Student: The target is DNA-binding protein HU-beta from the Parcubacteria group.

Target sequence: MNRDTLIARISKTTQWSRKDVERILLAALEEIMEALRRGEEVSLVGFGQFLVTTRRPRRGVNPRNPEQALQIPAVNVVKFRAGKNLKDAARRAA

Starting binder: SEEELMRILKDAVRNNAGSIDKAMEQAYEGVKEFAEKNGMAEYFRRQSERSGPAFLAPLLLLAAIQ

Predicted complex (target, then binder):
């Protein structure tokens, strides 16, 4: 399912125009992104939770020059935790 | 409770068929009242100040597709 198909299905369900559905979908995605940029979690009841975690810094070597130590810095990683309703939907598909 | 929150959002969608702007307006006022009753008025105020009603867009959309 691509974006255009998703918009069309939501438009049919809600009776909102495709333009309005696109507007709210993009606004929702932007709000999620901005919250994660601030390090905040986004919880969508029954659906799931978006959050940011930090992986520890570590040391490695330059594969092209193994004698050169590399410092691999801490990195922020986006994670998603599926909620009950989403997990139940996937179980029925399998 | 989360059930009450979703009910508020679903009502906003259902009561305002064909008008996403009116649905958002009703959702905003309903969630504001919910937040006040549940000791979350300051959180609501801060989110509203930052993004206006748009901070509710993910939840409104979730309620609309049920």
């Amino acid at each position: 399912m691509n974006r255009d198909t998703l918009i069309a299905r939501i438009s049919k369900t809600t009776q909102w125009s495709r333009k309005d559905v696109e507007r709210i979908l993009l606004a929702a995605l932007e709000e999620i992104m901005e919250a994660l940029r601030r390090g905040e979690e986004v919880s969508l009841v029954g659906f799931g939770q978006f959050l940011v975690t930090t992986r520890r810094p570590r040391r490695g070597v330059n594969p092209r020059n193994p004698e050169q130590a590399l410092q691999i810095p801490a990195v922020n990683v986006v994670k998603f935790r599926a909620g009950k309703n989403l997990k139940d939907a996937a179980r029925r598909a399998a | 409770s989360e059930e009450e929150l979703m009910r508020i959002l679903k009502d906003a969608v259902r009561n305002n068929a064909g008008s996403i702007d009116k649905a958002m307006e009703q959702a905003y006022e309903g969630v504001k009242e919910f937040a006040e009753k549940n000791g979350m008025a300051e959180y609501f105020r801060r989110q509203s100040e930052r993004s206006g009603p748009a901070f509710l867009a993910p939840l409104l959309l979730l309620a609309a597709i049920q």

All structures here, and the binding outcomes drawn from them, are computed rather than measured.

After Ser19→Trp and Ile20→Glu, how well does the binder bind?

Tutor: Far less well, the prediction says. Binder Ile20 lies against target Trp16, Asp20 and Ile24, while loop residue Ser19 only grazes that tryptophan. The variant has no reliable placement. Glutamate may be repelled by target Asp20, but the bulky new tryptophan could also be responsible.

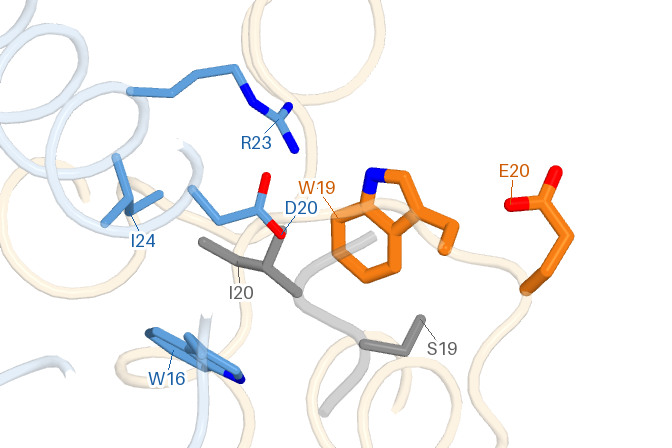
Ile20→Glu and Ser19→Trp overlaid on the earlier pose, old side chains gray and new orange, with target Trp16, Asp20, Arg23 and Ile24 blue. In every panel, a dashed line is a polar contact in that particular model; the discussion ignores those that don't recur across predictions.

Student: Would Glu2→Ala with Pro58→Thr give a firmer hold?

Tutor: No, a far weaker one is predicted, with no dependable pose. Binder Glu2 originally touches target Val45, and Pro58, in helix 4, nestles against target Ala28, Glu31 and Ile32. Threonine may fit there poorly, though the two effects cannot be separated.

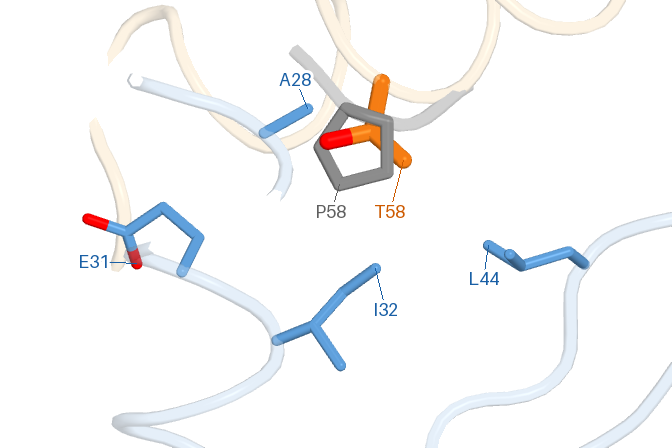
Pro58→Thr beside target Ala28, Glu31, Ile32 and Leu44.

Student: Does Leu62→Lys sacrifice binding strength?

Tutor: Yes, predicted strength falls sharply. This helix 4 leucine rests on target Leu44 and Phe47, and with lysine no convincing complex emerges. A charge is probably costly against such a greasy patch.

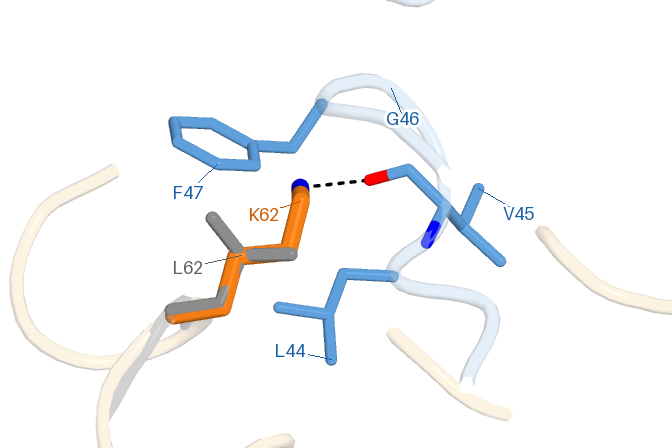
Leu62→Lys beside target Leu44, Val45, Gly46 and Phe47.

Student: How does binding fare after Ala54→Ser and Leu60→Val?

Tutor: It is predicted to stay about the same, so the starting sequence remains the working design. In helix 4, Ser54 hydrogen-bonds to target Glu31, which alanine hardly reaches, while position 60 trades target Trp16 for Ile24. The effects may be small or may cancel.

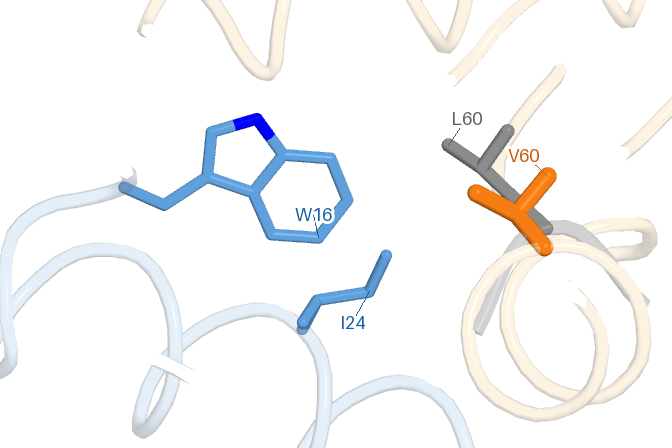
Leu60→Val with target Trp16 and Ile24.

Student: Would the binder hold more firmly with Leu59→Met and Leu62→Gln?

Tutor: No, about as firmly in the prediction, and neither is kept. Met59 only brushes target Leu44, where leucine sits snugly. Gln62 keeps target Leu44 and loses Phe47, but hydrogen-bonds to the backbone of Val45, perhaps compensating. Binder Met6 also loses contact with that valine.

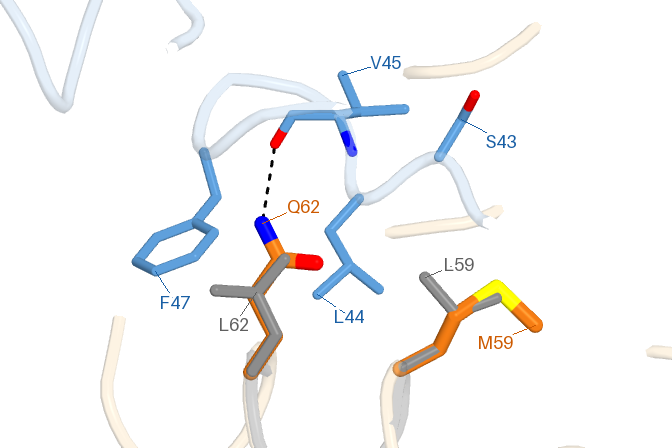
Leu62→Gln and Leu59→Met near target Ser43, Leu44, Val45 and Phe47.

Student: Does Ala57→Val cost binding strength?

Tutor: Yes, modelled binding weakens. Either side chain meets Ile24, Ala27 and Ala28 on a target helix, but binder Ser51 loses its hydrogen bond to target Glu31, and binder Leu60 leaves target Trp16. The extra bulk may nudge helix 4 out of position.

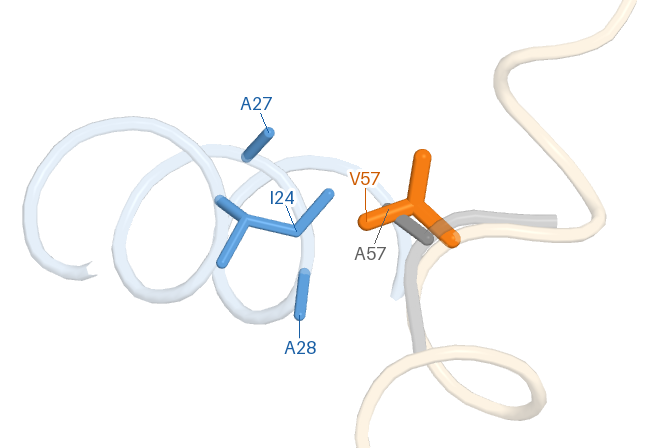
Ala57→Val facing target Ile24, Ala27 and Ala28.

Student: How well does it bind after Met6→Ile and Ala57→Gly?

Tutor: Much less well, by prediction, and its placement becomes uncertain. Glycine removes the methyl group facing target Ile24, Ala27 and Ala28 and may loosen the helix. Isoleucine might also disturb binder helix 1 where it meets target Val45.

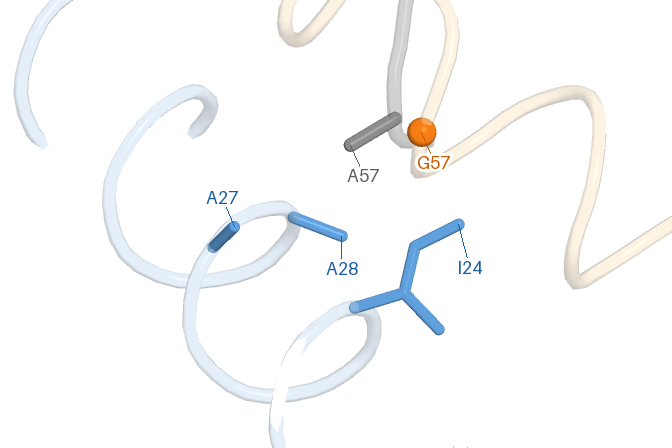
Ala57→Gly facing target Ile24, Ala27 and Ala28.

Student: Would Glu2→Lys and Ala57→Asp tighten the hold?

Tutor: No, the computed hold is weaker. Lys2 still touches target Val45, and Asp57 keeps alanine's neighbors, but the bond from binder Ser51 to target Glu31 disappears again. A carboxylate on a nonpolar surface is a plausible cause, although Lys2 may contribute.

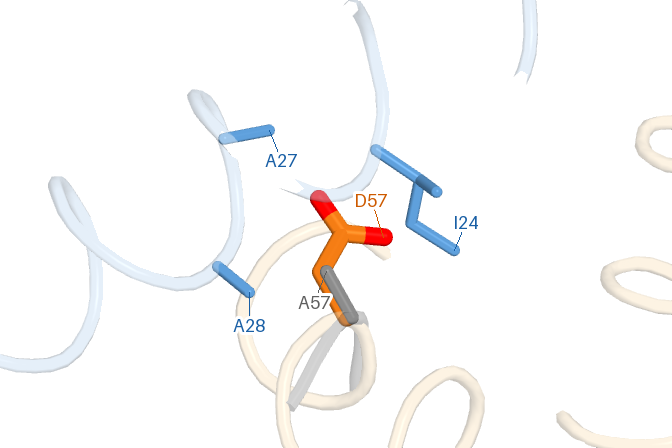
Ala57→Asp facing target Ile24, Ala27 and Ala28.

Student: Do Ala57→Thr and Leu61→Asn sacrifice strength?

Tutor: Yes, a large loss is predicted, with no trustworthy pose. Binder Leu61 reaches target Ile10 and Leu25, hydrophobic partners that probably suit asparagine poorly. Threonine may also crowd position 57.

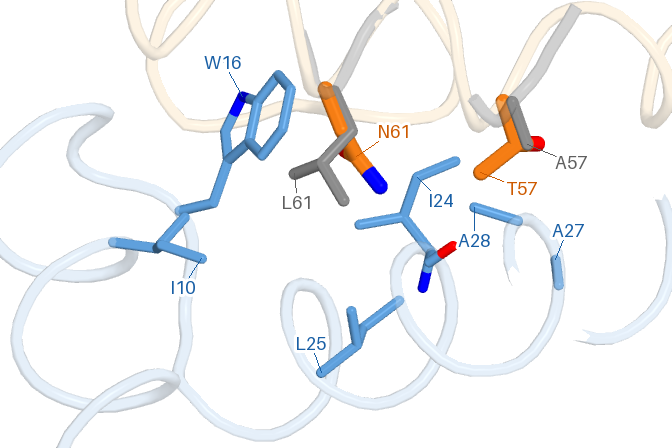
Leu61→Asn and Ala57→Thr overlaid on the earlier pose, with target Ile10, Ile24, Leu25, Ala27 and Ala28.

Student: After Pro58→Glu, how good is binding?

Tutor: It is expected to be far poorer, and the binder finds no clear position. Glutamate would bring negative charge beside target Glu31 and the nonpolar Ala28 and Ile32, where proline's compact ring seems better suited.

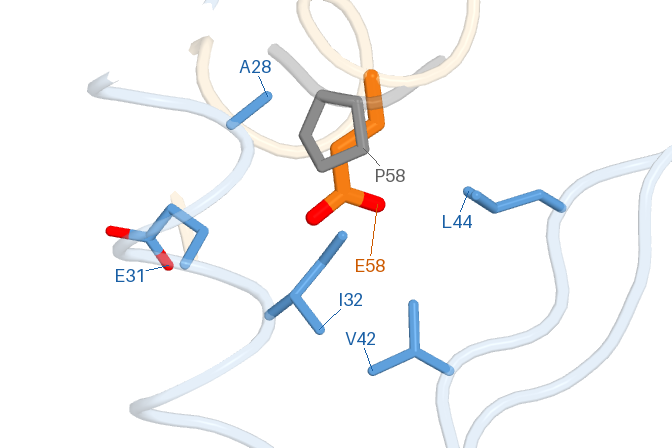
Pro58→Glu among target Ala28, Glu31, Ile32, Val42 and Leu44.

Student: Would Phe55→Asn make the grip firmer?

Tutor: No, the predicted grip is weaker. Both residues merely skim target Glu31 from helix 4, so the contacts do not explain the loss.

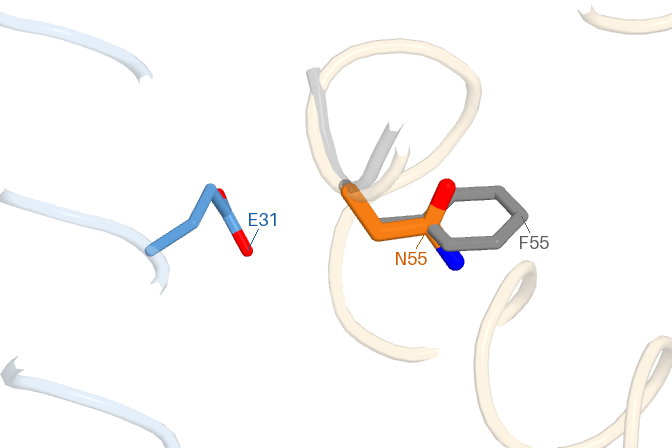
Phe55→Asn near target Glu31.

Student: Does Ile20→Leu give up any strength?

Tutor: No, predicted strength improves, and this becomes the working design. Leu20, in helix 2, meets the same target residues, Trp16, Asp20 and Ile24, while binder Leu60 loses its contact with that tryptophan. The contacts offer no clear reason, though leucine's different branching may suit the helix or the surface better.

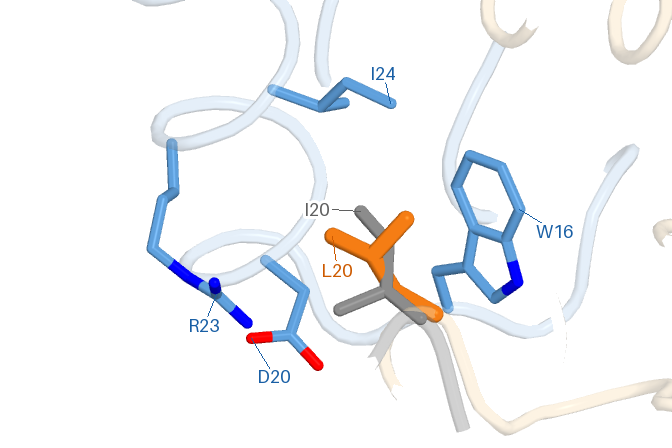
Ile20→Leu beside target Trp16, Asp20, Arg23 and Ile24.

Student: How well does that design bind after Met40→Glu and Leu62→Ala?

Tutor: Better, according to the prediction, so both join Leu20 in the working design. Position 40, in helix 3, has no consistent target contact either way. Ala62 keeps target Leu44 and gives up Phe47. Binder Pro58 now reaches target Leu44, binder Gln66 hydrogen-bonds to the backbone of target Val45, and binder Leu5 replaces Glu2 against that valine. The smaller alanine may let its neighbors settle closer, but neither substitution is tested alone.

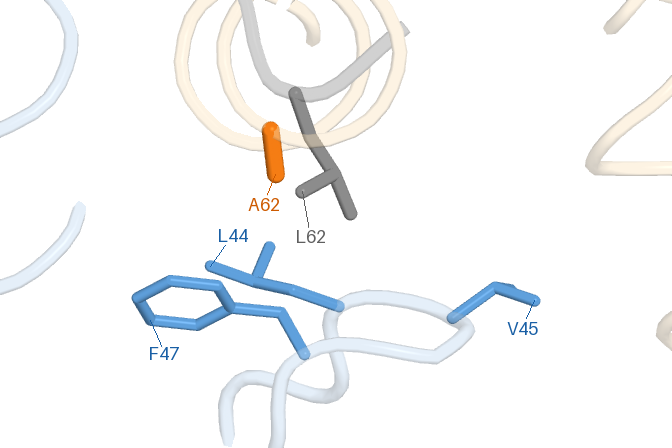
Leu62→Ala beside target Leu44, Val45 and Phe47.

Student: Would it hold on more firmly with Leu60→Arg?

Tutor: No, far less firmly as modelled, with no credible pose. In the working design, Leu60 lies against target Trp16 and Ile24. A long, charged side chain probably cannot be accommodated on that hydrophobic surface.

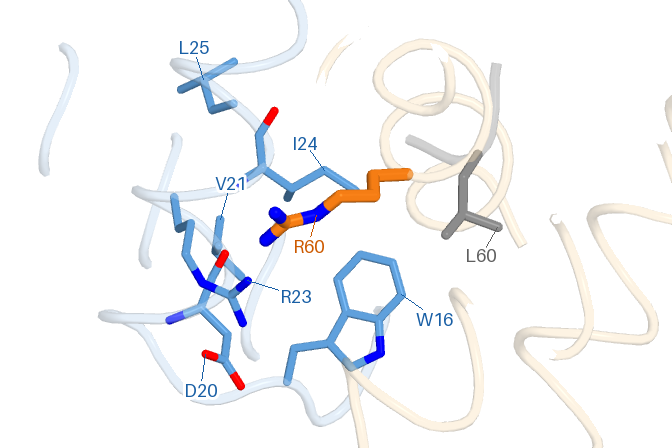
Leu60→Arg overlaid on the earlier pose, near target Trp16, Asp20, Arg23 and Ile24.

Student: Is strength sacrificed by Glu2→Asn and Leu5→Phe?

Tutor: No, predicted strength is roughly preserved, and the working design stays. Asn2 makes fuller contact with target Val45 while Phe5 makes less, suggesting a trade within helix 1. Binder Pro58 also loses target Leu44, and binder Ile65 loses target Ile10.

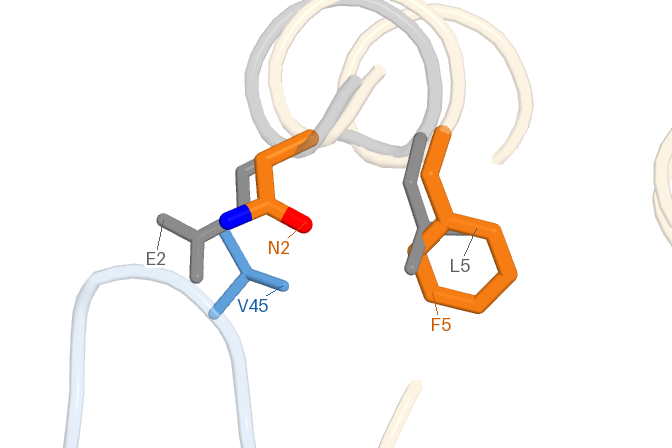
Glu2→Asn and Leu5→Phe around target Val45.

Student: How does binding look after Leu20→Phe and Gln47→Ile?

Tutor: Far weaker, in the prediction. Phe20 adds target Arg23 to leucine's partners, while position 47 in helix 3 loses its faint contact with target Arg38 and Glu40. Binder Glu2 gains target Val45, and binder Ala23 replaces Ala64 on target Trp16. Binder Arg50 stops resting on target Arg38, and binder Ser51 loses its hydrogen bond. The ring may shift the binder, though Ile47 could share the blame.

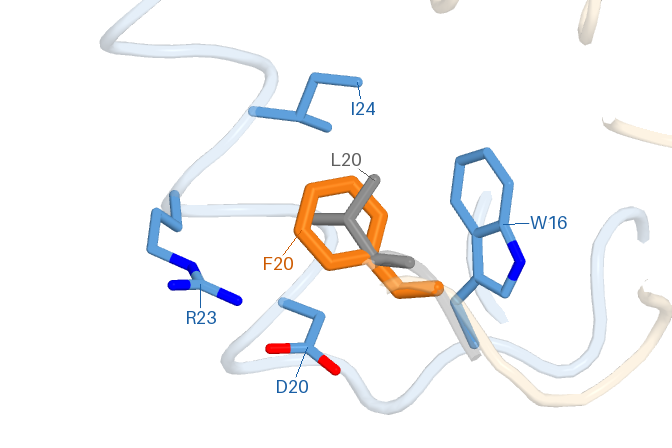
Leu20→Phe beside target Trp16, Asp20, Arg23 and Ile24.

Student: Would Pro58→Tyr secure the target more firmly?

Tutor: No, the expected hold is much weaker. Tyrosine keeps proline's partners and adds target Val42, and binder Ala57 gains target Ile24. However, binder Leu5, Leu59 and Ala64 come away from target Val45, Leu44 and Trp16, respectively. The large ring seems to wedge the surfaces apart.

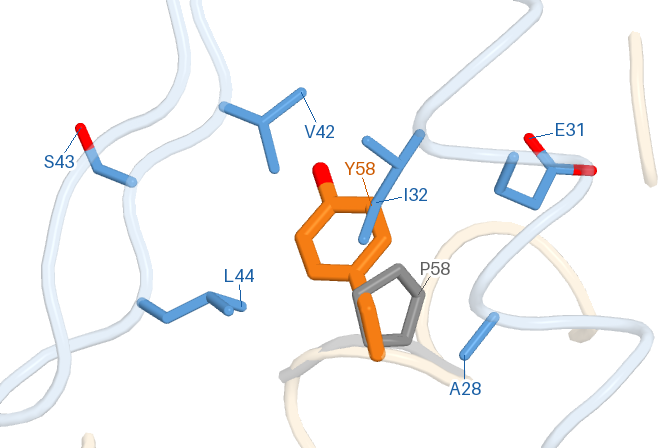
Pro58→Tyr among target Ala28, Glu31, Ile32, Val42 and Leu44.

Student: Do Met24→Arg and Ala54→Leu cost strength?

Tutor: Yes, the computed loss is large. Binder Met24, in helix 2, grazes target Ile24, whereas arginine puts a positive charge near target Arg23. Position 54 goes from skimming target Glu31 to leaning on Ala27. Binder Glu2 gains target Val45, and binder Arg50 forms a salt bridge with target Glu40, but repulsion or crowding may outweigh these gains.

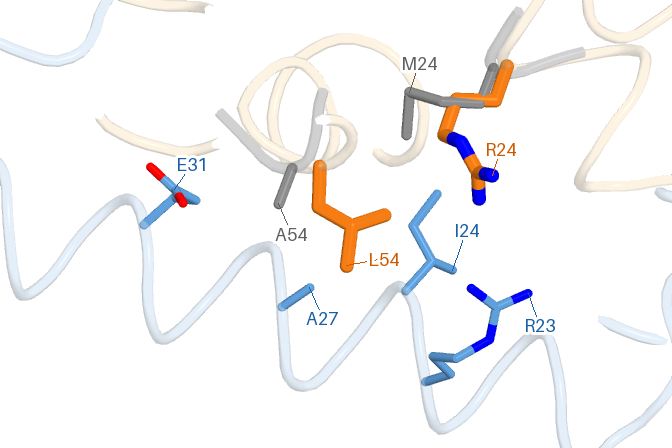
Ala54→Leu and Met24→Arg near target Arg23, Ile24, Ala27 and Glu31.

Student: After Leu20→Pro and Leu61→Pro, how well does it bind?

Tutor: Far less well, by prediction, with no settled placement. Binder Leu20 covers target Trp16, Asp20 and Ile24, and binder Leu61 now covers target Ile24 and Leu25. Prolines probably strip away that packing and may distort helices 2 and 4.

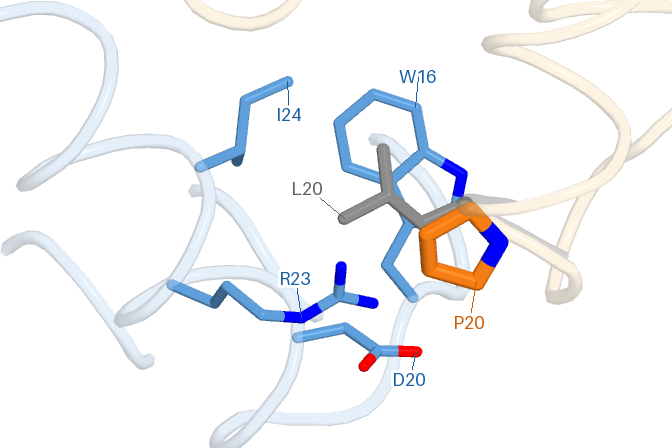
Leu20→Pro overlaid on the earlier pose, with target Trp16, Asp20, Arg23 and Ile24.

Student: Which design comes out best overall?

Tutor: The one carrying Ile20→Leu, Met40→Glu and Leu62→Ala. It is predicted to bind far better than the start, with a confidently modelled interface.

Its sequence: SEEELMRILKDAVRNNAGSLDKAMEQAYEGVKEFAEKNGEAEYFRRQSERSGPAFLAPLLLAAAIQ

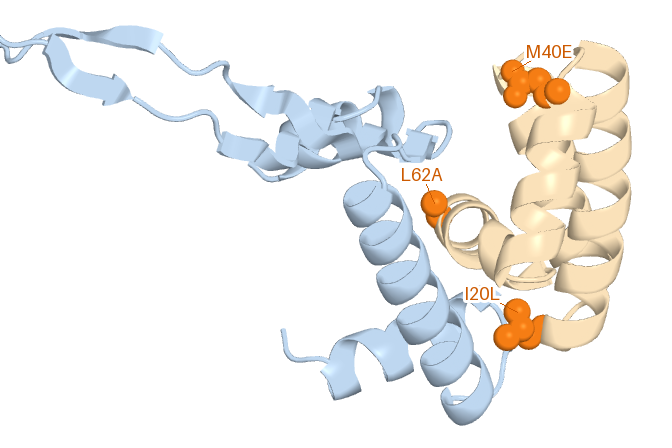
The whole final complex, target pale blue and binder pale orange, with binder Leu20, Glu40 and Ala62 as orange spheres.

Student: What does this target want from a binder?

Tutor: The predictions favor a closely fitting, mostly nonpolar helix 4. Compact Ala57 and Pro58 sit around target Ala28, leucines at 59 to 61 cover target Leu44, Trp16, Ile24 and Leu25, and Ile65 meets target Ile10. Position 62 is more flexible: alanine is favored alongside Glu40, and glutamine is tolerated alongside Met59. In helix 2, leucine is preferred at 20, against target Trp16 and Ile24.

Polar contacts complete the modelled interface, pairing binder Asp21 with target Arg23, binder Ser51 with target Glu31, and binder Gln66 with target Asn85 and the Val45 backbone.

The predictions disfavor glutamate at 58, arginine at 60, lysine at 62, asparagine at 55 and added bulk at 57 or 58. Paired substitutions also suggest caution with like charges near target Asp20 or Arg23, and with prolines replacing interface leucines.